# Designing a minibinder against an immunity protein 30 domain

The target was an immunity protein 30 domain-containing protein, possibly represented here by a single domain. Its binding site was largely helical, with a hydrophobic patch bordered by charged and polar side chains.

Target sequence: MMKLKTEYEQLLGVILEDLRVCLQYTPNRENDLLCFMEQYIKAPKELRPTILQNLRACMDGKEYPNPYAVYQHYGEQEINLLEQLLRGYLQDMQSCSDKELVLTNLIAAINDLQDKCCGQLIDNWRKDHLTQLLALAAKEQCLSSAIAVIDSENRW

Starting binder, a 91-residue miniprotein: MDAAERRIMFQFRLLSEEDQREVVEDFKALMKYLRSLLREAERHNDPSSHLPHHHGHHGPHGHRRYSRRTIEAMKKAVRVMQALMDDYYRR

Predicted starting complex, target first:
Amino acid sequence: MMKLKTEYEQLLGVILEDLRVCLQYTPNRENDLLCFMEQYIKAPKELRPTILQNLRACMDGKEYPNPYAVYQHYGEQEINLLEQLLRGYLQDMQSCSDKELVLTNLIAAINDLQDKCCGQLIDNWRKDHLTQLLALAAKEQCLSSAIAVIDSENRW
Amino acid sequence: MDAAERRIMFQFRLLSEEDQREVVEDFKALMKYLRSLLREAERHNDPSSHLPHHHGHHGPHGHRRYSRRTIEAMKKAVRVMQALMDDYYRR
């Protein structure tokens, strides 16, 4: 009960706020420059010239595209559904007897949502925090196999 | 360190050694460019500059004025790139 209001809310908040920042874009040169820098690190080498052009435009005080425009395959509905799934998981992990099934069912639901979002809902940063949240709740319910289940079942 | 900086460092650390080296080399070039822009901006924004009729000697950036927000963004980008390189060379 108390853990739903502290550590769980903290990890859940990191994931959801990271998603919502991409949809609530307001131009901020400092943040946008950092976003283009991250894209430069993440992108296939073929895209580096385009990303560098955007970086330089941002640096030069020129017009530049919304750096979050590449995240077009999810919106507020998908974020709200993910929140609903995660909050349900946190409750079911405490109340249901078959803990592994609760976890595998959640992972399957997130896999489907990720597929519907064309792989854009969960990136490596969100995956790391999501794994911590799922494993923390499972560990507190004595499901020692949680990490192995997460690693074998996720498609994100 | 803010969320954006943490994301950048996280993504960098996931790269292979070869890819990390390539990003570091690319960011070295960008830092050199940014530092030249910052030097130009400080010269043009300095109210104590009393250079008479020398404006014709400016390079490609000689007539640019950058807002304070742009200057601070460039400074933050340099700090993040430097932190990334420090992390790379520490290992």

All structures and effects described here were computed, and none was measured. Each variant was built from, and compared with, the best design up to that point, called the reference.

## Helix 1 and its surroundings

Q11W+V23F+Y66H was predicted to impair binding severely. In the reference, the binder's Q11, on helix 1, hydrogen-bonded to target E38. Binder V23, on helix 2, grazed target I41 and R48, while the loop residue Y66 rested against target D60. The variant yielded no reliable complex, and the loss could not be assigned to any one mutation.

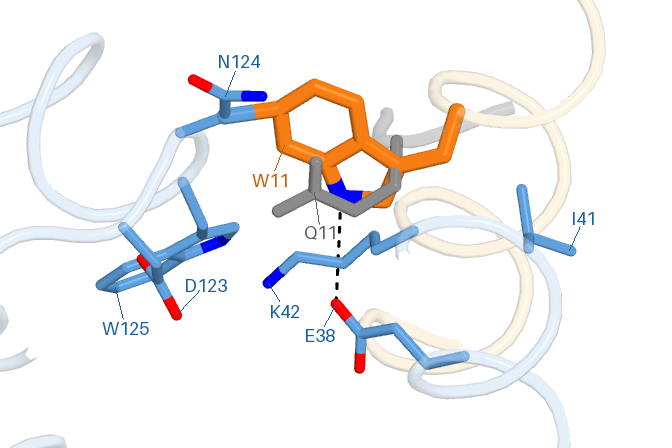
Q11W with target E38, I41, K42, D123, N124 and W125, showing the old side chain in gray, the new one in orange and target residues in blue. Only one of the repeated predictions is pictured each time, with dashes for its possible hydrogen bonds; the text follows the consensus of the predictions, so the two can differ.

R7E+I8F+Q11L also gave a large predicted loss. On helix 1, the binder's R7 had formed salt bridges with target D18, E38 and D123, and its I8 had fitted against target L34, M37 and E38. Charge reversal, added bulk and removal of the Q11 hydrogen bond could each have contributed, but no trustworthy structure emerged to distinguish them.

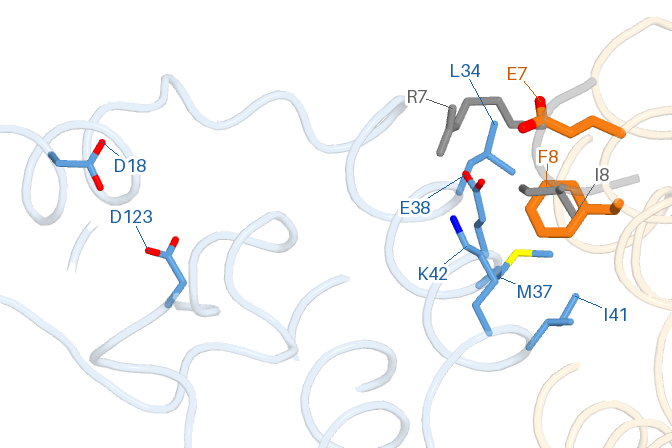
R7E and I8F with target D18, L34, M37, E38, I41, K42 and D123.

## Contacts across the three helices

A73S was predicted to be harmless, but no better. The binder's alanine, on helix 3, had touched target R29 and E30. Serine, only slightly larger, gave up the R29 contact and hydrogen-bonded to the backbone of E30. The exchange appeared roughly even, and the starting design remained the reference.

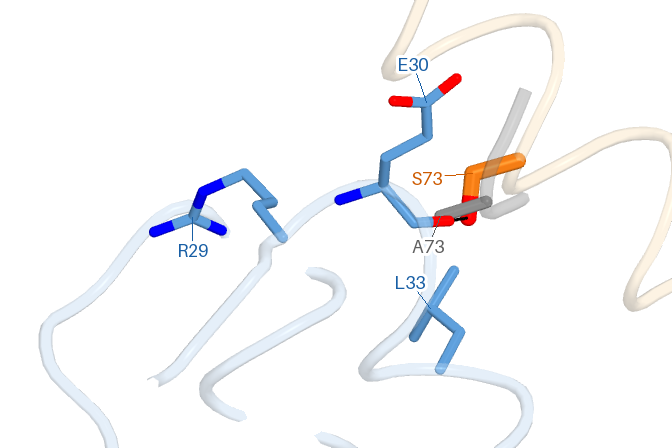
A73S with target R29, E30 and L33.

Predicted binding was weaker with R7E+D19T+A73S. The binder's E7 lost the arginine's salt bridges and placed a negative charge near target E38. Position 19, on helix 2, merely brushed the target before and after, and S73 behaved as it had alone. Charge reversal was therefore the likeliest cause, although it was not isolated.

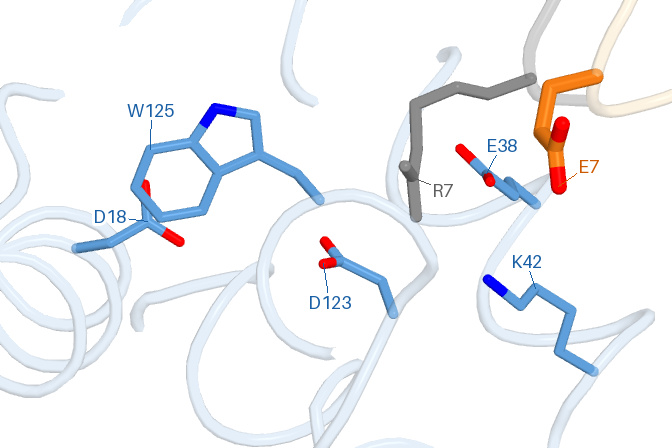
R7E with target D18, E38, K42, D123 and W125.

I8V+L37V+K76R was predicted to improve binding. The binder's smaller V8 still met target L34 and E38, though no longer M37. Binder position 37, on helix 2, went from marginal contact to none that persisted. On helix 3, R76 gave up the lysine's salt bridge with target E30 but stayed against E30 and L34 and gained a hydrogen bond to target N31. Arginine's broad, hydrogen-bonding tip may have suited this spot, but the credit belonged to the set. All three mutations were carried into the new reference.

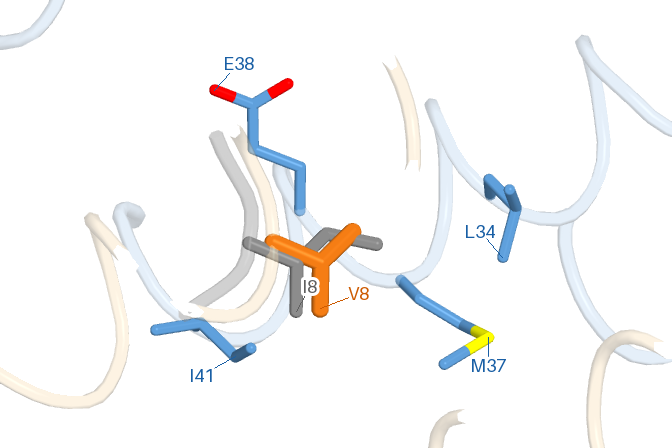
I8V with target L34, M37, E38 and I41.

## The central faces of helices 1 and 2

F27K was expected to reduce affinity sharply. The binder's F27, on helix 2, had covered target M37, Y40 and I41, and with lysine there the complex could not be modelled with confidence. A charged, flexible chain was presumably a poor substitute for a ring on this hydrophobic surface.

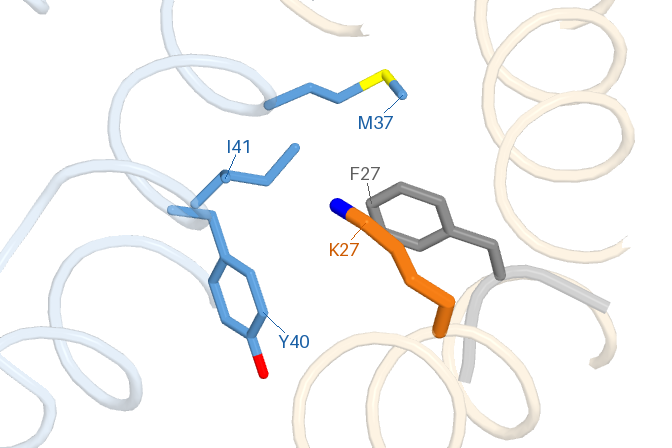
F27K with target M37, Y40 and I41.

E5I+R7H+F27Y was predicted to be very harmful, and again no dependable structure resulted. The binder's E5, on helix 1, had only skimmed target L34. Histidine at position 7 lacked arginine's reach and steady charge, while tyrosine at 27 would have brought a hydroxyl to the hydrophobic patch. Either could have explained the loss.

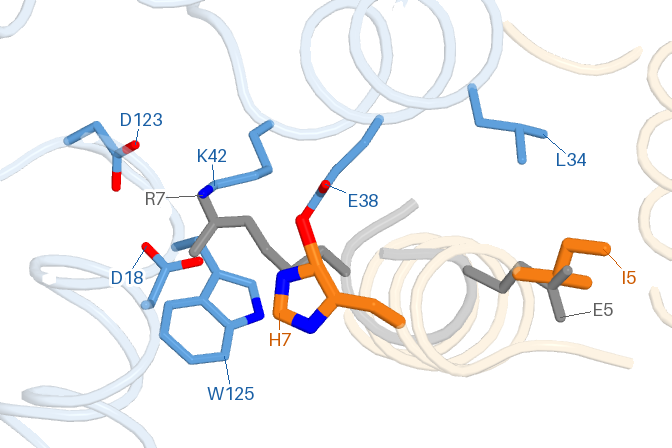
R7H and E5I with target D18, L34, E38, K42, D123 and W125.

F10D produced a large predicted loss. The binder's F10, on helix 1, had lain against target N124, W125 and D128, whereas aspartate kept no lasting contact. Neighboring interactions disappeared too, including the bridge from binder R7 to target D123. The ring seemed to anchor this part of the helix, a role ill suited to a short acid near D128.

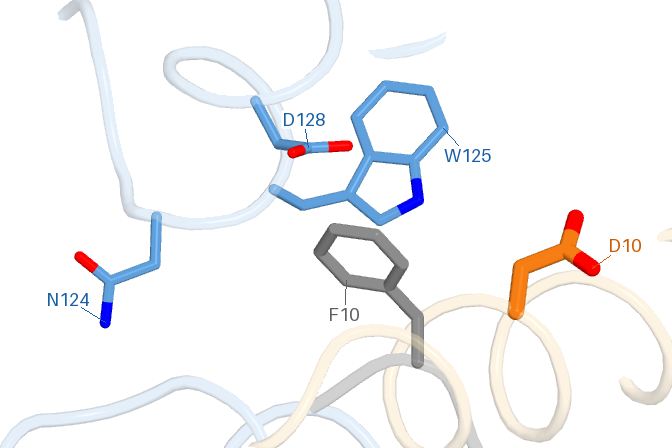
F10D with target N124, W125 and D128.

Q11L alone was predicted to impair binding greatly. The binder's leucine still touched target E38 and K42 and reached W125, but could not reproduce glutamine's hydrogen bond to E38. The bridge from binder R7 to target D123 also vanished. Filling the space was evidently insufficient among these charged groups, consistent with the earlier losses involving position 11.

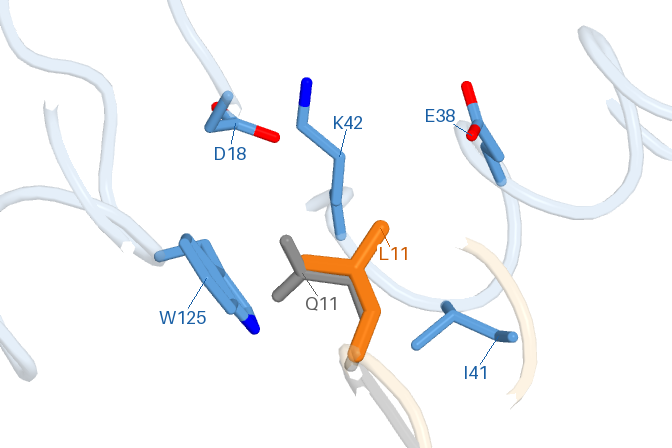
Q11L, with the old binder superimposed on the new pose, beside target D18, E38, I41, K42 and W125.

## Helix 3 and its neighbors

With R7N+A73S+V80M, predicted binding was far weaker and the binder's placement uncertain. Its neutral N7 could not form salt bridges, and on helix 3 a longer methionine replaced V80, which had nestled against target L34 and M37. Since A73S had been tolerated in the starting design, suspicion fell on the other two mutations.

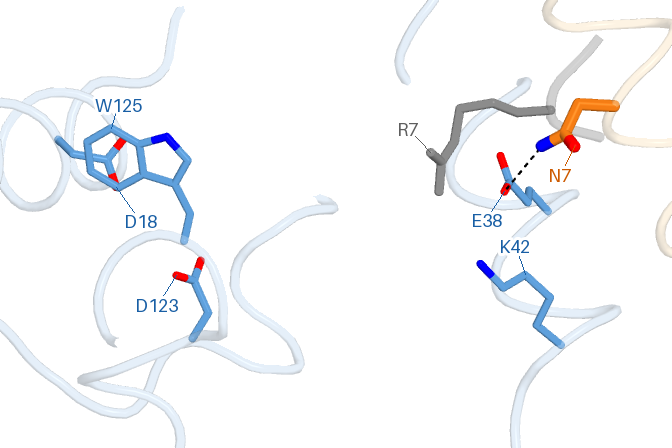
R7N with target D18, E38, K42, D123 and W125.

A73H was expected to reduce affinity substantially. The binder's histidine retained contact with target R29 and E30 and hydrogen-bonded to the backbone of both, while binder T70 lost its packing against R29. Given that alanine and serine were both accommodated, the ring was probably too large. New hydrogen bonds did not guarantee a better design.

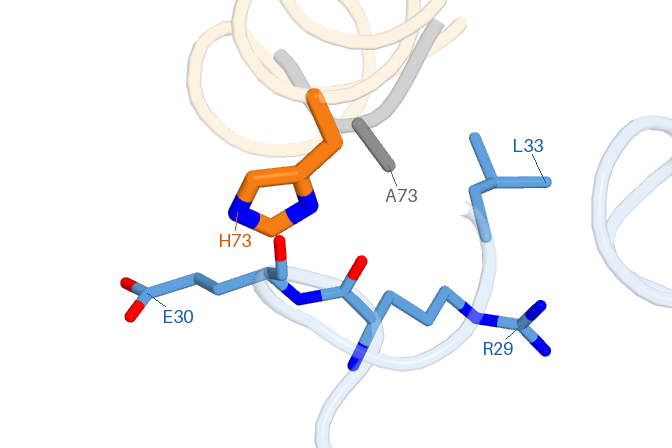
A73H with target R29, E30 and L33.

## Helix 1 and the rim of the interface

L14Y was predicted to be harmful. At binder position 14, near the end of helix 1, both leucine and tyrosine leaned on target N124. The ring added bulk without gaining a partner, though the contacts did not otherwise explain the loss.

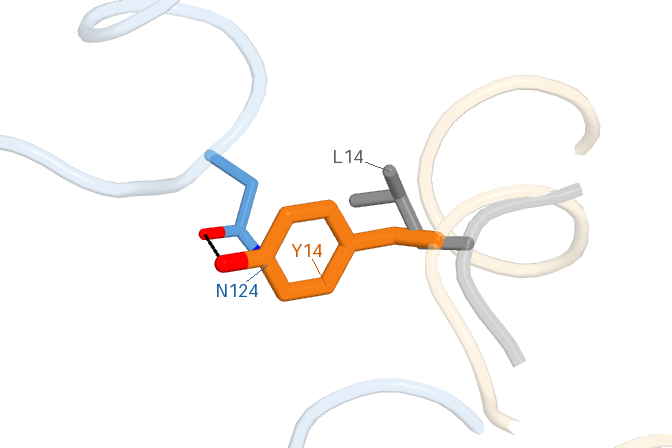
L14Y with target N124.

E72D left predicted binding essentially unchanged and was not retained. This binder residue, on helix 3, only grazed target E30 in either form. Shortening a peripheral side chain while keeping its charge apparently mattered little.

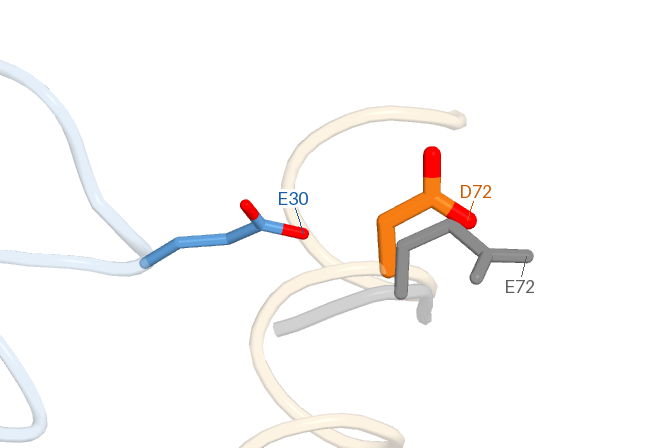
E72D with target E30.

F12W was likewise predicted to be harmless, with no gain, and was not carried forward. On helix 1 of the binder, either ring made only glancing contact with target I41. Binder Q11 acquired a hydrogen bond to target N124, without evident benefit.

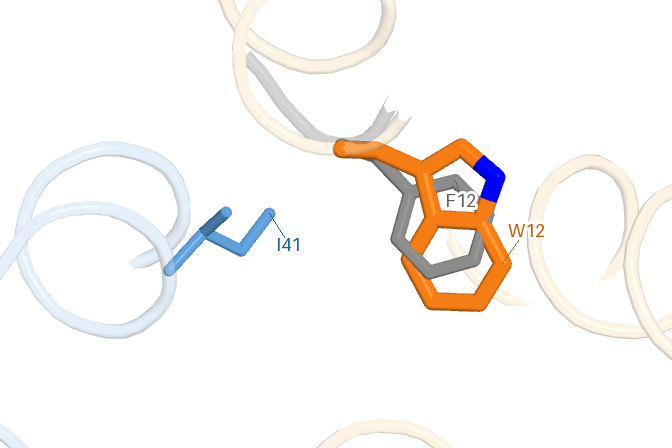
F12W with target I41.

V8S brought a large predicted loss. The binder's valine had sat against target L34 and E38, but serine only brushed E38 and I41, and binder R7 lost its bridge to target D123. Because isoleucine and valine had both supported the interface, a branched hydrophobic group probably helped seat helix 1.

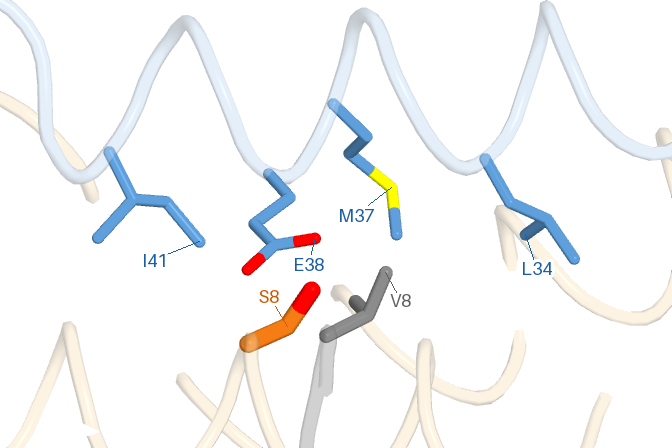
V8S with target L34, M37, E38 and I41.

R6N+L14F+V80A was predicted to impair binding. The binder's N6, on helix 1, lost the arginine's contact with target W125, and its A80 largely withdrew from target L34 and M37. Binder F14 reached target D128 as well as N124. This and a few new contacts elsewhere apparently failed to compensate, although the individual effects remained unresolved.

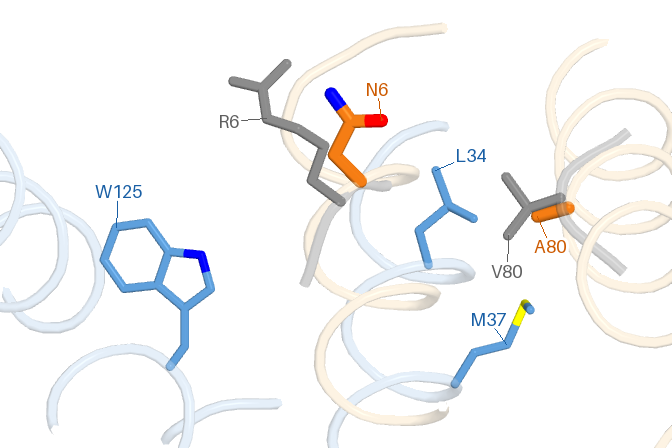
V80A and R6N with target L34, M37 and W125.

L14Q was expected to enhance affinity and became the reference. The binder's glutamine touched target N124 more lightly than leucine had, while binder Q11 gained a hydrogen bond to N124. That bond had also appeared with F12W, so it was unlikely to be the whole explanation. A flexible, polar side chain may simply have suited this polar edge better than leucine or an aromatic ring.

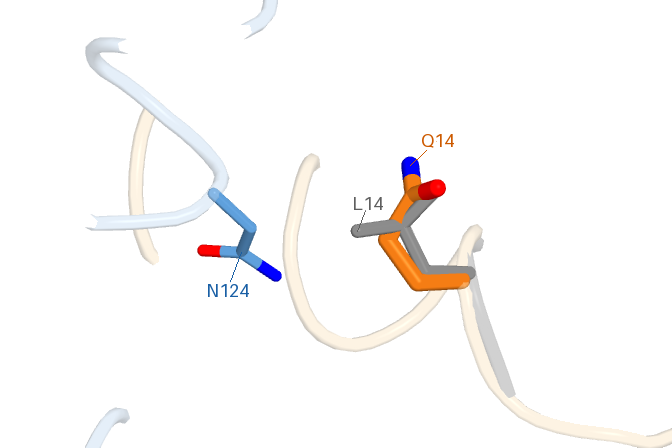
L14Q with target N124.

## What the target wanted from a binder

The best design overall carried I8V+L14Q+L37V+K76R. Its interface was modelled with confidence, and its predicted binding was far stronger than that of the starting design.

Final binder: MDAAERRVMFQFRQLSEEDQREVVEDFKALMKYLRSVLREAERHNDPSSHLPHHHGHHGPHGHRRYSRRTIEAMKRAVRVMQALMDDYYRR

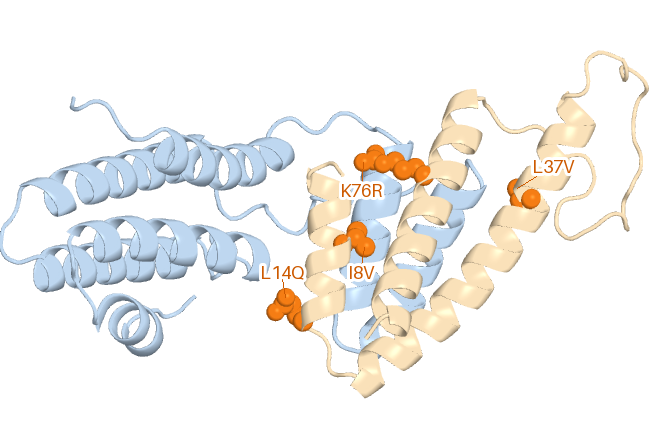
The final complex, with the target in pale blue, the binder in pale orange and side chains that differ from the start as orange spheres.

The predictions favored phenylalanine at binder positions 10 and 27, against target W125 and the M37, Y40 and I41 patch respectively. They also favored a branched hydrophobic residue at binder position 8 and a glutamine at 11 to hydrogen-bond with target E38. Arginine appeared preferable at binder position 7, facing target D18, E38 and D123, although it was only ever replaced alongside other mutations.

Elsewhere on the binder, the predictions favored a small residue at 73 and glutamine at 14. Evidence for R76 and V80 came only from combined mutations, while positions 12 and 72 tolerated conservative changes. The changes to avoid were charges in place of the aromatic anchors, a small polar residue at 8, loss of hydrogen bonding at 11, and rings at 14 or 73.